Scientist: The target is a DUF2867 domain-containing protein from Pseudomonadota.

Target sequence: MNPLDDILPRFDFRERHSIDISAPDGRIMQAVTAWRSENDPLVRAAIRLRELPARLLGHRRQRTLDLSDFTLLEQQGNSVLIYGLIGAFWQAGYGLCTVPSTDAFLAPRQDDVCKLALGFTIQPGPGRSHRLVTETRVFCVTDRARQRFMPYWYLIRPVSGLIRRRMLAAIRDQSETLRGP

Starting minibinder: NADEEALIFIWFALLIAPEVFGMAGAGQISLDAVDEFLDVLVELRHLIKNPDLREFYLRKIREMREEVERRRRQ

Backbone model:
């Protein structure tokens, strides 16, 4: 079963990517947790551009959005990592809510926000390889949030896909690199 | 491939421009801030390795600077 079904079974939007990696699952998940957008010039630039309107409006300098801004919701050994965010993601500054725990992420809400779950799962791949699957699910809590988020989701999809494909390739390359004793 | 990635990047950069110009039209930012946005776009040109795509990108930026100047004269 898909582990995201335990965290965010209902969703309005989904994005899924995968890559086959010839490395042990432990090294793959270590590379997932070590991945930083700042290490890819194209990804860093895209995120800088996304965040620039907020900076032009006079908001304080913010660090580039990265996995460290997410809440770790679930980890199953070396096979599953699920992260969560809650916010008004269409806003220039993302409108992030504090999510201190998995229970806080799961709790019912009635405000105009979206819940986002970002999962990384490892499946058997061709031959002796592994398949790393990343899936993003977005559930919009209210109809108003959905109406606001939908145009944003549609407009960002090409760049989001670019980021995901480059991230997976970087994780593969790092995982397949021999690390010394 | 690198050209596909560059096209997606160019498309995304140019997609943000209407938001920035709209913020200026609404009085939320100055036209100087729009020029700052355009300066960032120029800085990022080096991420586009294909010279034809880079020239297309720079031409679009120049068109946006001309629009800023038109708004300043109004």
């Amino acid at each position: 079963m898909n582990p995201l079904d335990d965290i965010l079974p209902r969703f309005d939007f989904r994005e899924r990517h995968s890559i086959d990696i010839s490395a042990p699952d432990g090294r793959i998940m270590q590379a997932v947790t070590a991945w930083r957008s700042e290490n890819d010039p194209l990804v860093r630039a895209a995120i800088r551009l996304r965040e620039l309107p907020a900076r032009l409006l006079g908001h304080r300098r913010q660090r580039t959005l990265d996995l460290s801004d997410f809440t770790l919701l679930e980890q199953q050994g070396n096979s599953v990592l699920i992260y969560g965010l809650i916010g008004a993601f269409w806003q220039a500054g993302y409108g992030l809510c504090t999510v201190p725990s998995t229970d806080a992420f799961l709790a019912p809400r009635q405000d105009d926000v979206c819940k986002l779950a970002l999962g990384f799962t490892i499946q058997p791949g061709p031959g002796r390889s592994h398949r790393l699957v990343t899936e993003t699910r977005v559930f919009c809590v209210t109809d108003r949030a959905r109406q606001r988020f939908m145009p944003y989701w549609y407009l960002i999809r090409p760049v989001s896909g670019l980021i995901r494909r480059r991230m997976l390739a970087a994780i593969r390359d790092q995982s397949e690199t021999l690390r010394g004793p | 491939n690198a050209d596909e990635e560059a096209l997606i990047f160019i498309w995304f950069a140019l997609l943000i421009a209407p938001e920035v110009f709209g913020m200026a039209g609404a009085g939320q930012i100055s036209l100087d801030a729009v020029d700052e946005f355009l300066d960032v776009l120029v800085e990022l040109r080096h991420l586009i390795k294909n010279p034809d795509l880079r020239e297309f990108y720079l031409r679009k930026i120049r068109e946006m600077r001309e629009e800023v100047e038109r708004r300043r004269r109004q």

Colleague: All structures and binding outcomes here are computed predictions, unsupported by experiment.

Scientist: What do p.Ile16Thr and p.Met23Leu do in the binder's first helix?

Colleague: Predicted binding is stronger, and this design becomes the reference. Thr16 keeps isoleucine's contact with target Pro53 but drops Leu49, while Leu23 keeps methionine's contact with target Leu57 but drops Pro53. Target Leu49 also gains binder Phe12 and loses binder Leu41. These contacts don't readily explain the gain.

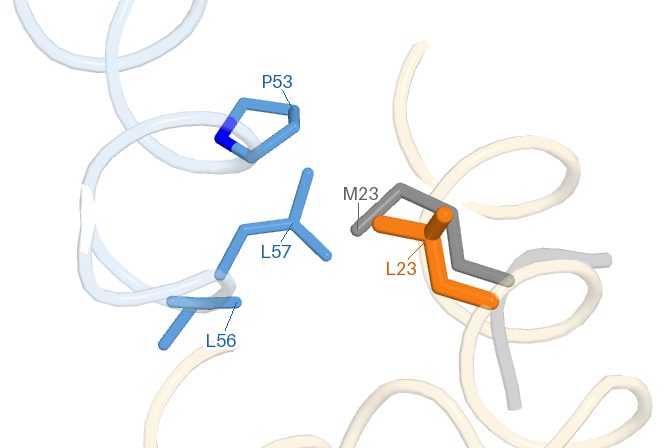
The change p.Met23Leu, old side chain gray and new orange, with target Pro53, Leu56 and Leu57 in blue. Throughout, dashed lines are the polar contacts of just the one model drawn; the text counts only contacts that most of the models share.

Scientist: And p.Ile8Trp, in the same helix?

Colleague: It is predicted to be very harmful. Isoleucine rests against target Pro158, Val159 and Leu162, whereas tryptophan misses Val159. Its large ring may fit this hydrophobic patch poorly.

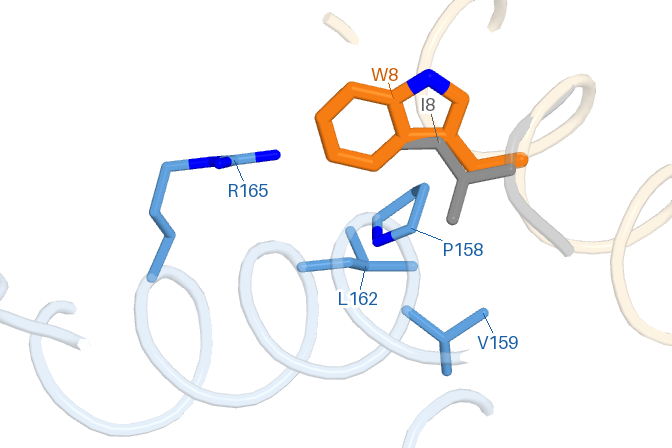
Binder p.Ile8Trp with target Pro158, Val159, Leu162 and Arg165.

Scientist: How about p.Glu5Tyr with p.Val20Thr?

Colleague: Predicted binding is far weaker. In the reference's first helix, Glu5 touches target Leu162 and forms a salt bridge with Arg166, while Val20 meets target Leu56. The variant cannot be placed reliably, so lost charge pairing or added polarity are only possible causes.

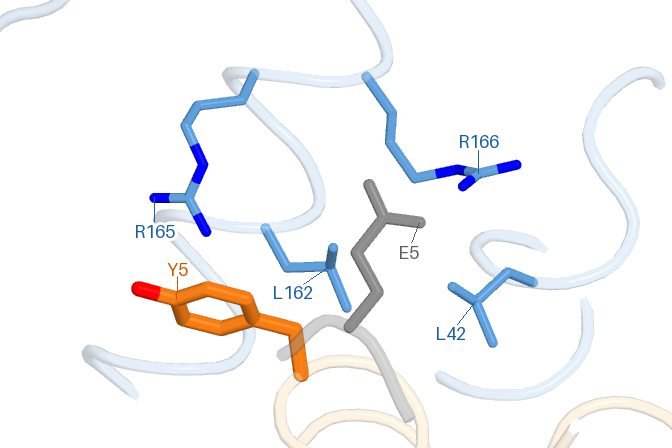
Binder p.Glu5Tyr, overlaid on the reference pose, with target Leu42, Leu162, Arg165 and Arg166.

Scientist: What about p.Trp11Tyr in the first helix and p.Gln28Met in the loop?

Colleague: Together they are predicted to be helpful, and both enter the reference. Tryptophan lies against target Leu155 and Pro158; tyrosine keeps Pro158 and hydrogen-bonds to the Leu155 backbone. Methionine settles against target Leu57, which the polar glutamine only grazes, and binder Leu41 regains target Leu49. Either change could account for the benefit.

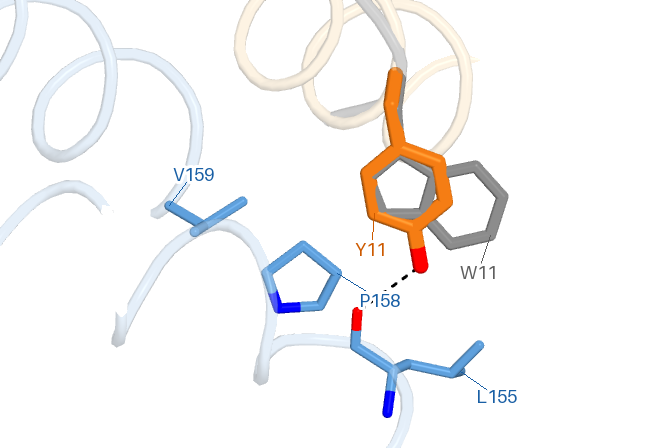
Binder p.Trp11Tyr with target Leu155, Pro158 and Val159.

Scientist: In the second helix, what happens with p.Leu41Lys and p.Leu44Arg?

Colleague: Predicted binding becomes much weaker. Both binder leucines contact target Leu49, and Leu44 also meets target Ala45. No dependable pose emerges for the variant, plausibly because charges are costly to bury against that nonpolar surface.

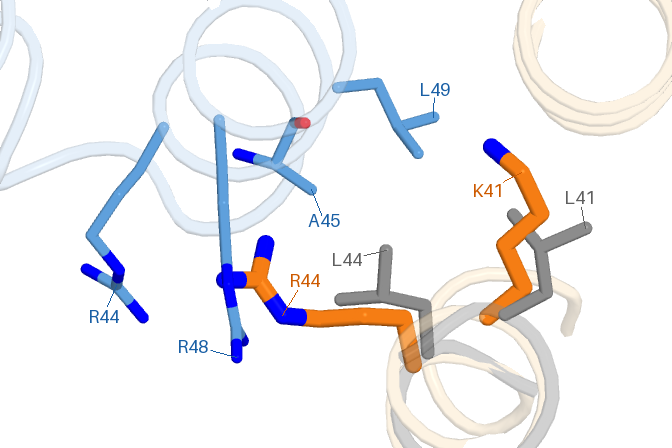
Binder p.Leu44Arg and p.Leu41Lys, overlaid on the reference pose, with target Arg44, Ala45, Arg48 and Leu49.

Scientist: And p.Pro18Phe?

Colleague: It is predicted to be helpful and joins the reference. Neither residue contacts the target consistently, and binder Leu41 loses target Leu49, so contacts don't explain it. Proline lacks the backbone hydrogen that helical bonding uses, so replacing it may steady the first helix.

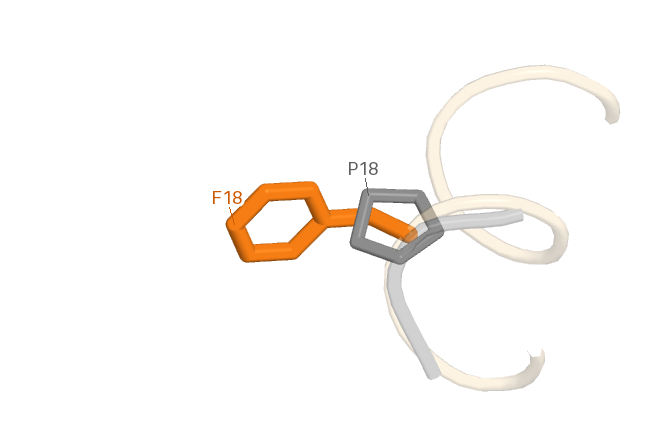
Binder p.Pro18Phe, with no target residue near enough to draw.

Scientist: What about the reversion p.Thr16Ile together with p.Leu44Tyr?

Colleague: The pair is predicted to be harmless, and the reference stays. Ile16 keeps target Pro53 and recovers Leu49, which binder Leu41 also regains. Tyr44 covers target Ala45 and Leu49 as leucine does. Additional contacts need not improve a design.

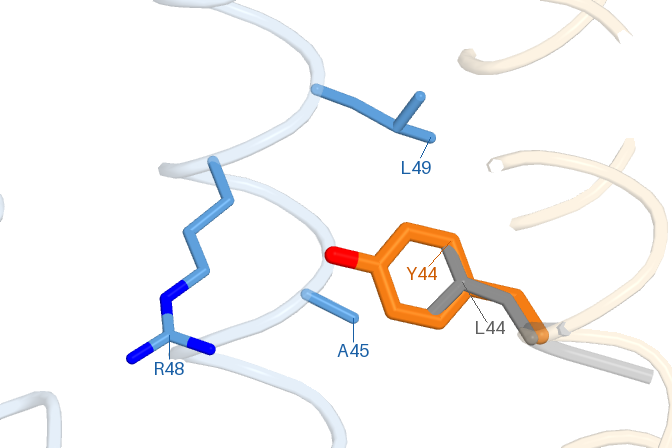
Binder p.Leu44Tyr with target Ala45, Arg48 and Leu49.

Scientist: How does p.Tyr11Val fare?

Colleague: Predicted binding is about the same, and the reference keeps tyrosine. Valine has no lasting target contact, giving up both Pro158 and the hydrogen bond to Leu155. That suggests the bond is dispensable.

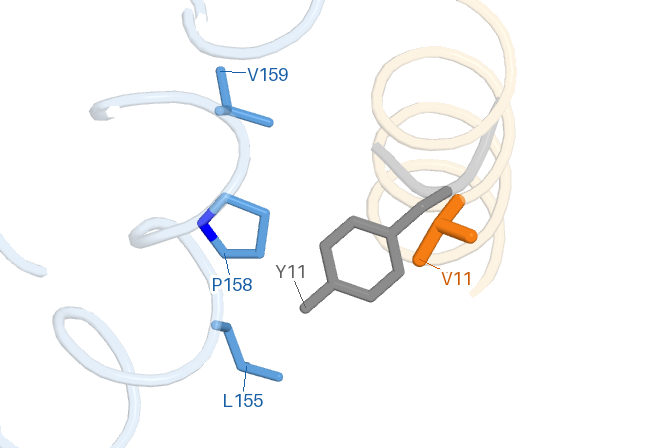
Binder p.Tyr11Val with target Leu155, Pro158 and Val159.

Scientist: And p.Val40Ala, in the second helix?

Colleague: It is predicted to be harmless, but is not carried forward. Valine leans on target Arg48 and Leu52; alanine merely brushes Leu52. Binder Glu43 loses its salt bridge to target Arg48, and target Leu49 trades binder Leu44 for Thr16. This region seems forgiving.

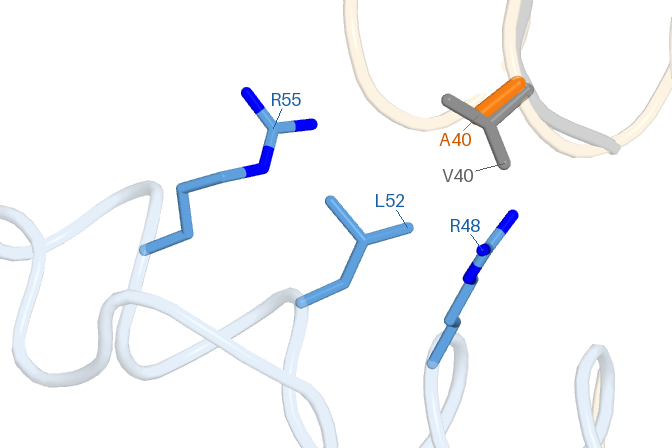
Binder p.Val40Ala with target Arg48, Leu52 and Arg55.

Scientist: What do p.Phe12Tyr and p.Ala13Tyr do in the first helix?

Colleague: They weaken predicted binding greatly. Tyr12 retains phenylalanine's contacts with target Ala46, Leu49, Arg50 and Val159, adding hydrogen bonds to the Ala46 and Arg50 backbones. Position 13 only skims target Leu49 either way, and binder Glu5 loses target Leu42. The contacts offer little explanation, though burying a hydroxyl or accommodating another ring may be costly.

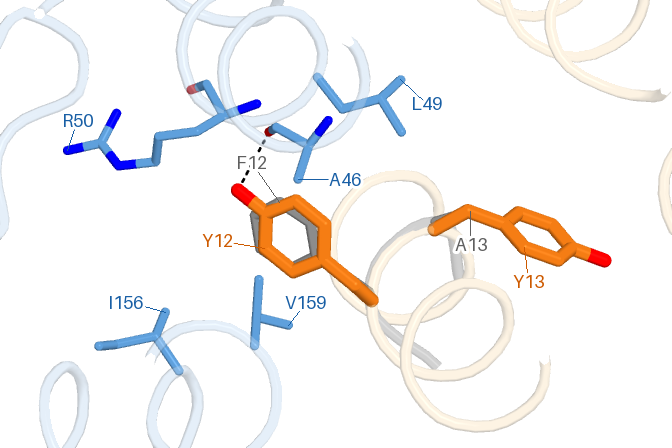
Binder p.Phe12Tyr and p.Ala13Tyr with target Ala46, Leu49, Arg50, Ile156 and Val159.

Scientist: And p.Phe9Met with p.Leu15Met, along that helix?

Colleague: Predicted binding holds level, so the reference stands. Met9 keeps target Leu42 and Ala45 and exchanges Leu49 for Ala46 and Leu162. Met15 meets target Leu155 as leucine does, while binder Leu47 loses target Leu42. Flexible, hydrophobic methionine seems an adequate substitute.

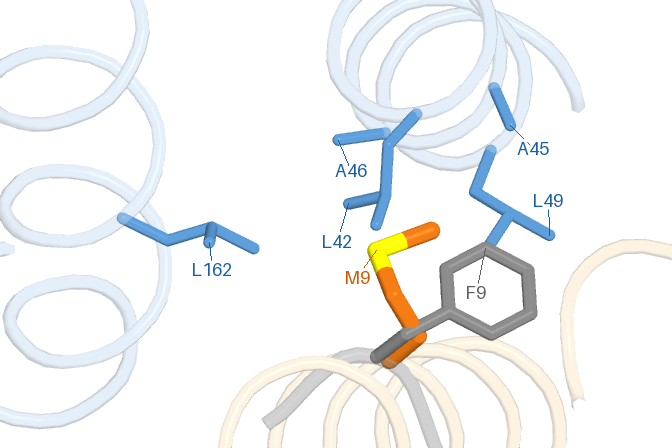
Binder p.Phe9Met with target Leu42, Ala45, Ala46, Leu49 and Leu162.

Scientist: What if p.Ile8Trp comes with p.Phe12Val?

Colleague: That is predicted to be very harmful. Trp8 again misses target Val159, Val12 loses target Arg50, and binder Glu5 no longer nestles against target Arg166. New contacts, from binder Tyr11 to target Val159 and from binder Thr16 and Leu41 to target Leu49, don't compensate. A smaller neighbor apparently fails to rescue tryptophan.

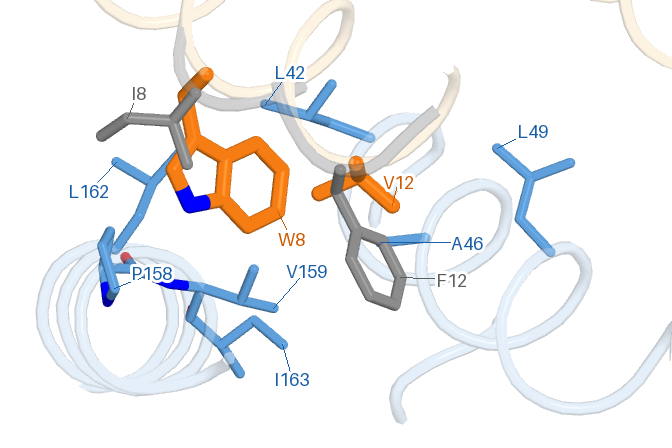
Binder p.Ile8Trp and p.Phe12Val with target Leu42, Ala46, Leu49, Pro158, Val159, Leu162 and Ile163.

Scientist: How about p.Glu5Arg and p.Met28Arg?

Colleague: Far weaker binding is predicted, with no trustworthy pose. Binder Glu5 lies along target Leu42, Leu162 and Arg166, pairing with that arginine's charge, and Met28 covers target Leu57. The new arginines may bring repulsion at the former site and unwelcome charge at the latter.

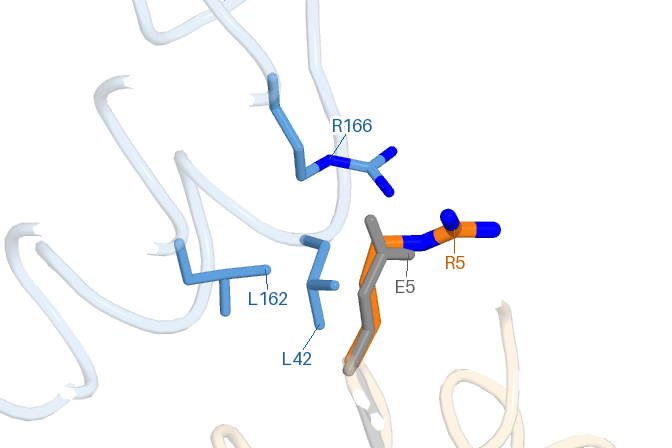
Binder p.Glu5Arg, overlaid on the reference pose, with target Leu42, Leu162 and Arg166.

Scientist: And p.Ile8Leu with p.Thr16Phe?

Colleague: They are predicted to be harmless, leaving the reference in place. Leu8 keeps target Pro158 and Leu162 but loses Val159, and Phe16 moves from target Pro53 to Leu49 and Arg50, with some contacts shifting elsewhere. Since leucine also misses Val159, tryptophan's problem is more likely its bulk.

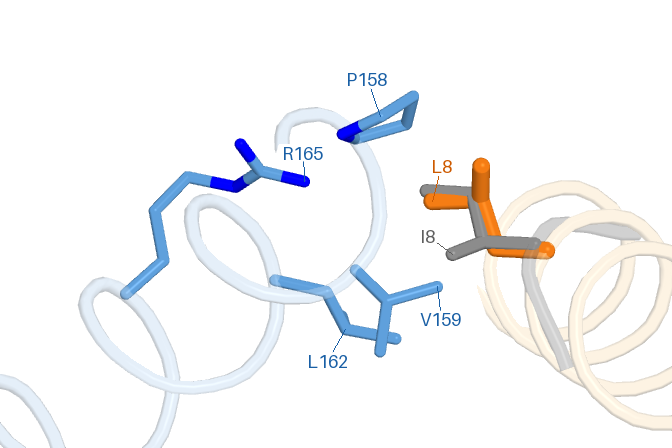
Binder p.Ile8Leu with target Pro158, Val159, Leu162 and Arg165.

Scientist: What does p.Glu43Ser do in the second helix?

Colleague: Predicted binding is essentially unchanged, and the reference keeps glutamate. Serine gives up the salt bridge to target Arg48 and finds no regular partner, so that charge pair appears to contribute little.

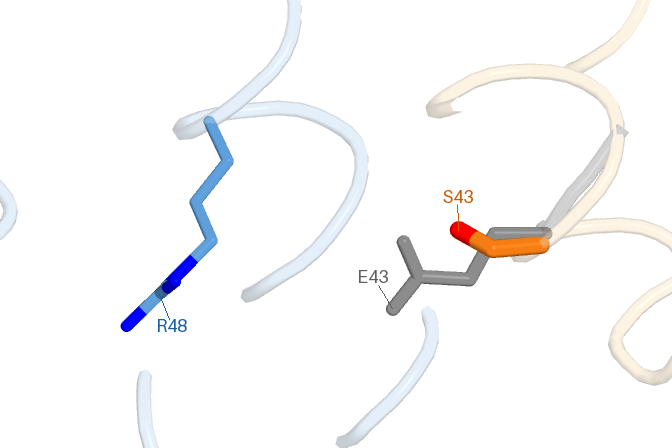
Binder p.Glu43Ser with target Arg48.

Scientist: What about p.Glu5Asp with p.Ala33Phe?

Colleague: The combination is predicted to be severely harmful. Asp5 forms salt bridges with target Arg165 and Arg166 and keeps Leu162, but loses Leu42. In the second helix, Phe33 presses on target Leu56, which alanine hardly reaches. The binder shifts, separating its Ile29, Val40 and Glu43 from target Leu57, Leu52 and Arg48, respectively. Either the shorter acid or the larger ring could displace it.

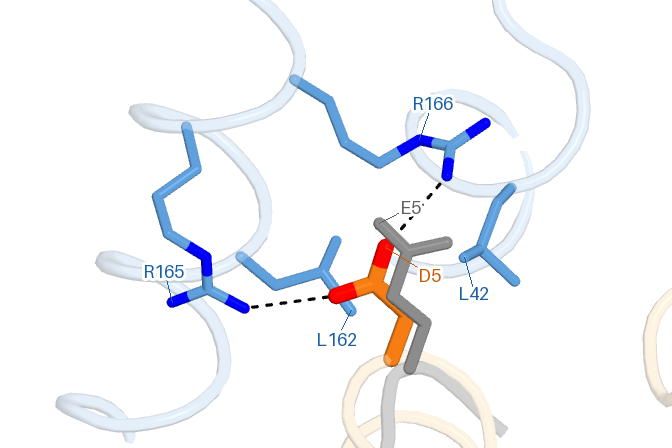
Binder p.Glu5Asp with target Leu42, Leu162, Arg165 and Arg166.

Scientist: And p.Glu19Tyr, in the first helix?

Colleague: Predicted binding is much weaker. Glutamate sits against target Pro53, and the variant's placement is uncertain. The ring may not fit, or the charge may matter, but that contact alone doesn't explain so large an effect.

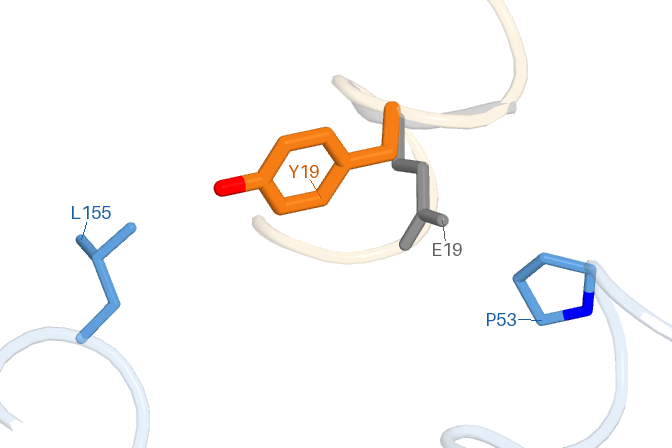
Binder p.Glu19Tyr, overlaid on the reference pose, with target Pro53 and Leu155.

Scientist: What does p.Glu5Arg do alone?

Colleague: It is predicted to be very harmful even with Met28 intact. No reliable pose results, consistent with the salt bridge to target Arg166 turning into repulsion and disturbing the fit against target Leu42 and Leu162.

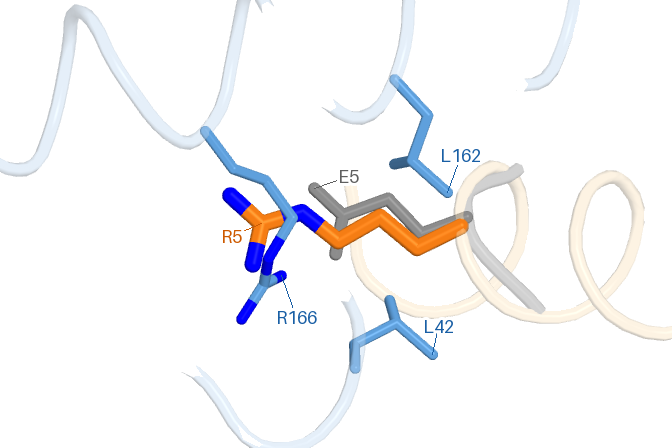
Binder p.Glu5Arg alone, overlaid on the reference pose, with target Leu42, Leu162 and Arg166.

Scientist: Which design comes out best overall?

Colleague: The one carrying p.Trp11Tyr, p.Ile16Thr, p.Pro18Phe, p.Met23Leu and p.Gln28Met. Its predicted binding is far stronger than the starting design's, and its interface is modelled with confidence.

Final sequence: NADEEALIFIYFALLTAFEVFGLAGAGMISLDAVDEFLDVLVELRHLIKNPDLREFYLRKIREMREEVERRRRQ

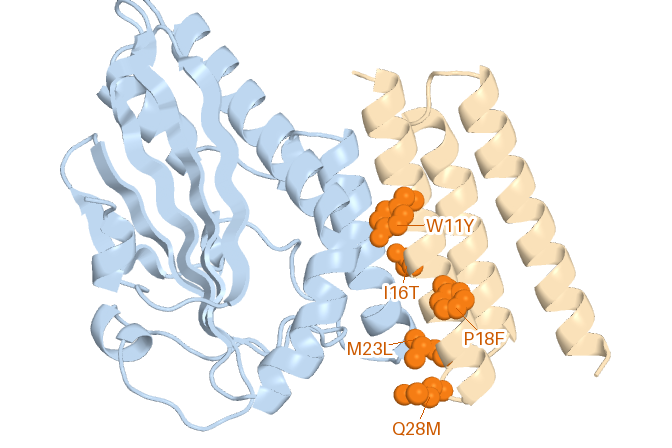
The final complex, target pale blue and binder pale orange, with side chains that differ from the start as orange spheres.

Scientist: So what does this target want from a binder?

Colleague: The predictions favor a hydrophobic face across its helices, with glutamate at binder position 5 beside target Arg166. They favor a medium aliphatic side chain at binder position 8 and phenylalanine at 12, although 12 never changes alone. Nonpolar residues suit binder positions 9 and 15, as well as 23, 28 and 29 around target Leu57. Leucine or tyrosine fits at 44, and phenylalanine is preferred to proline at 18. Binder positions 11, 16, 40 and 43 appear tolerant.

In the binder, the predictions argue against arginine at 5, tryptophan at 8 and tyrosine at 19. On the evidence of paired changes only, they also disfavor tyrosine or aspartate at 5, tyrosines at 12 and 13, and positive charges at 41 and 44.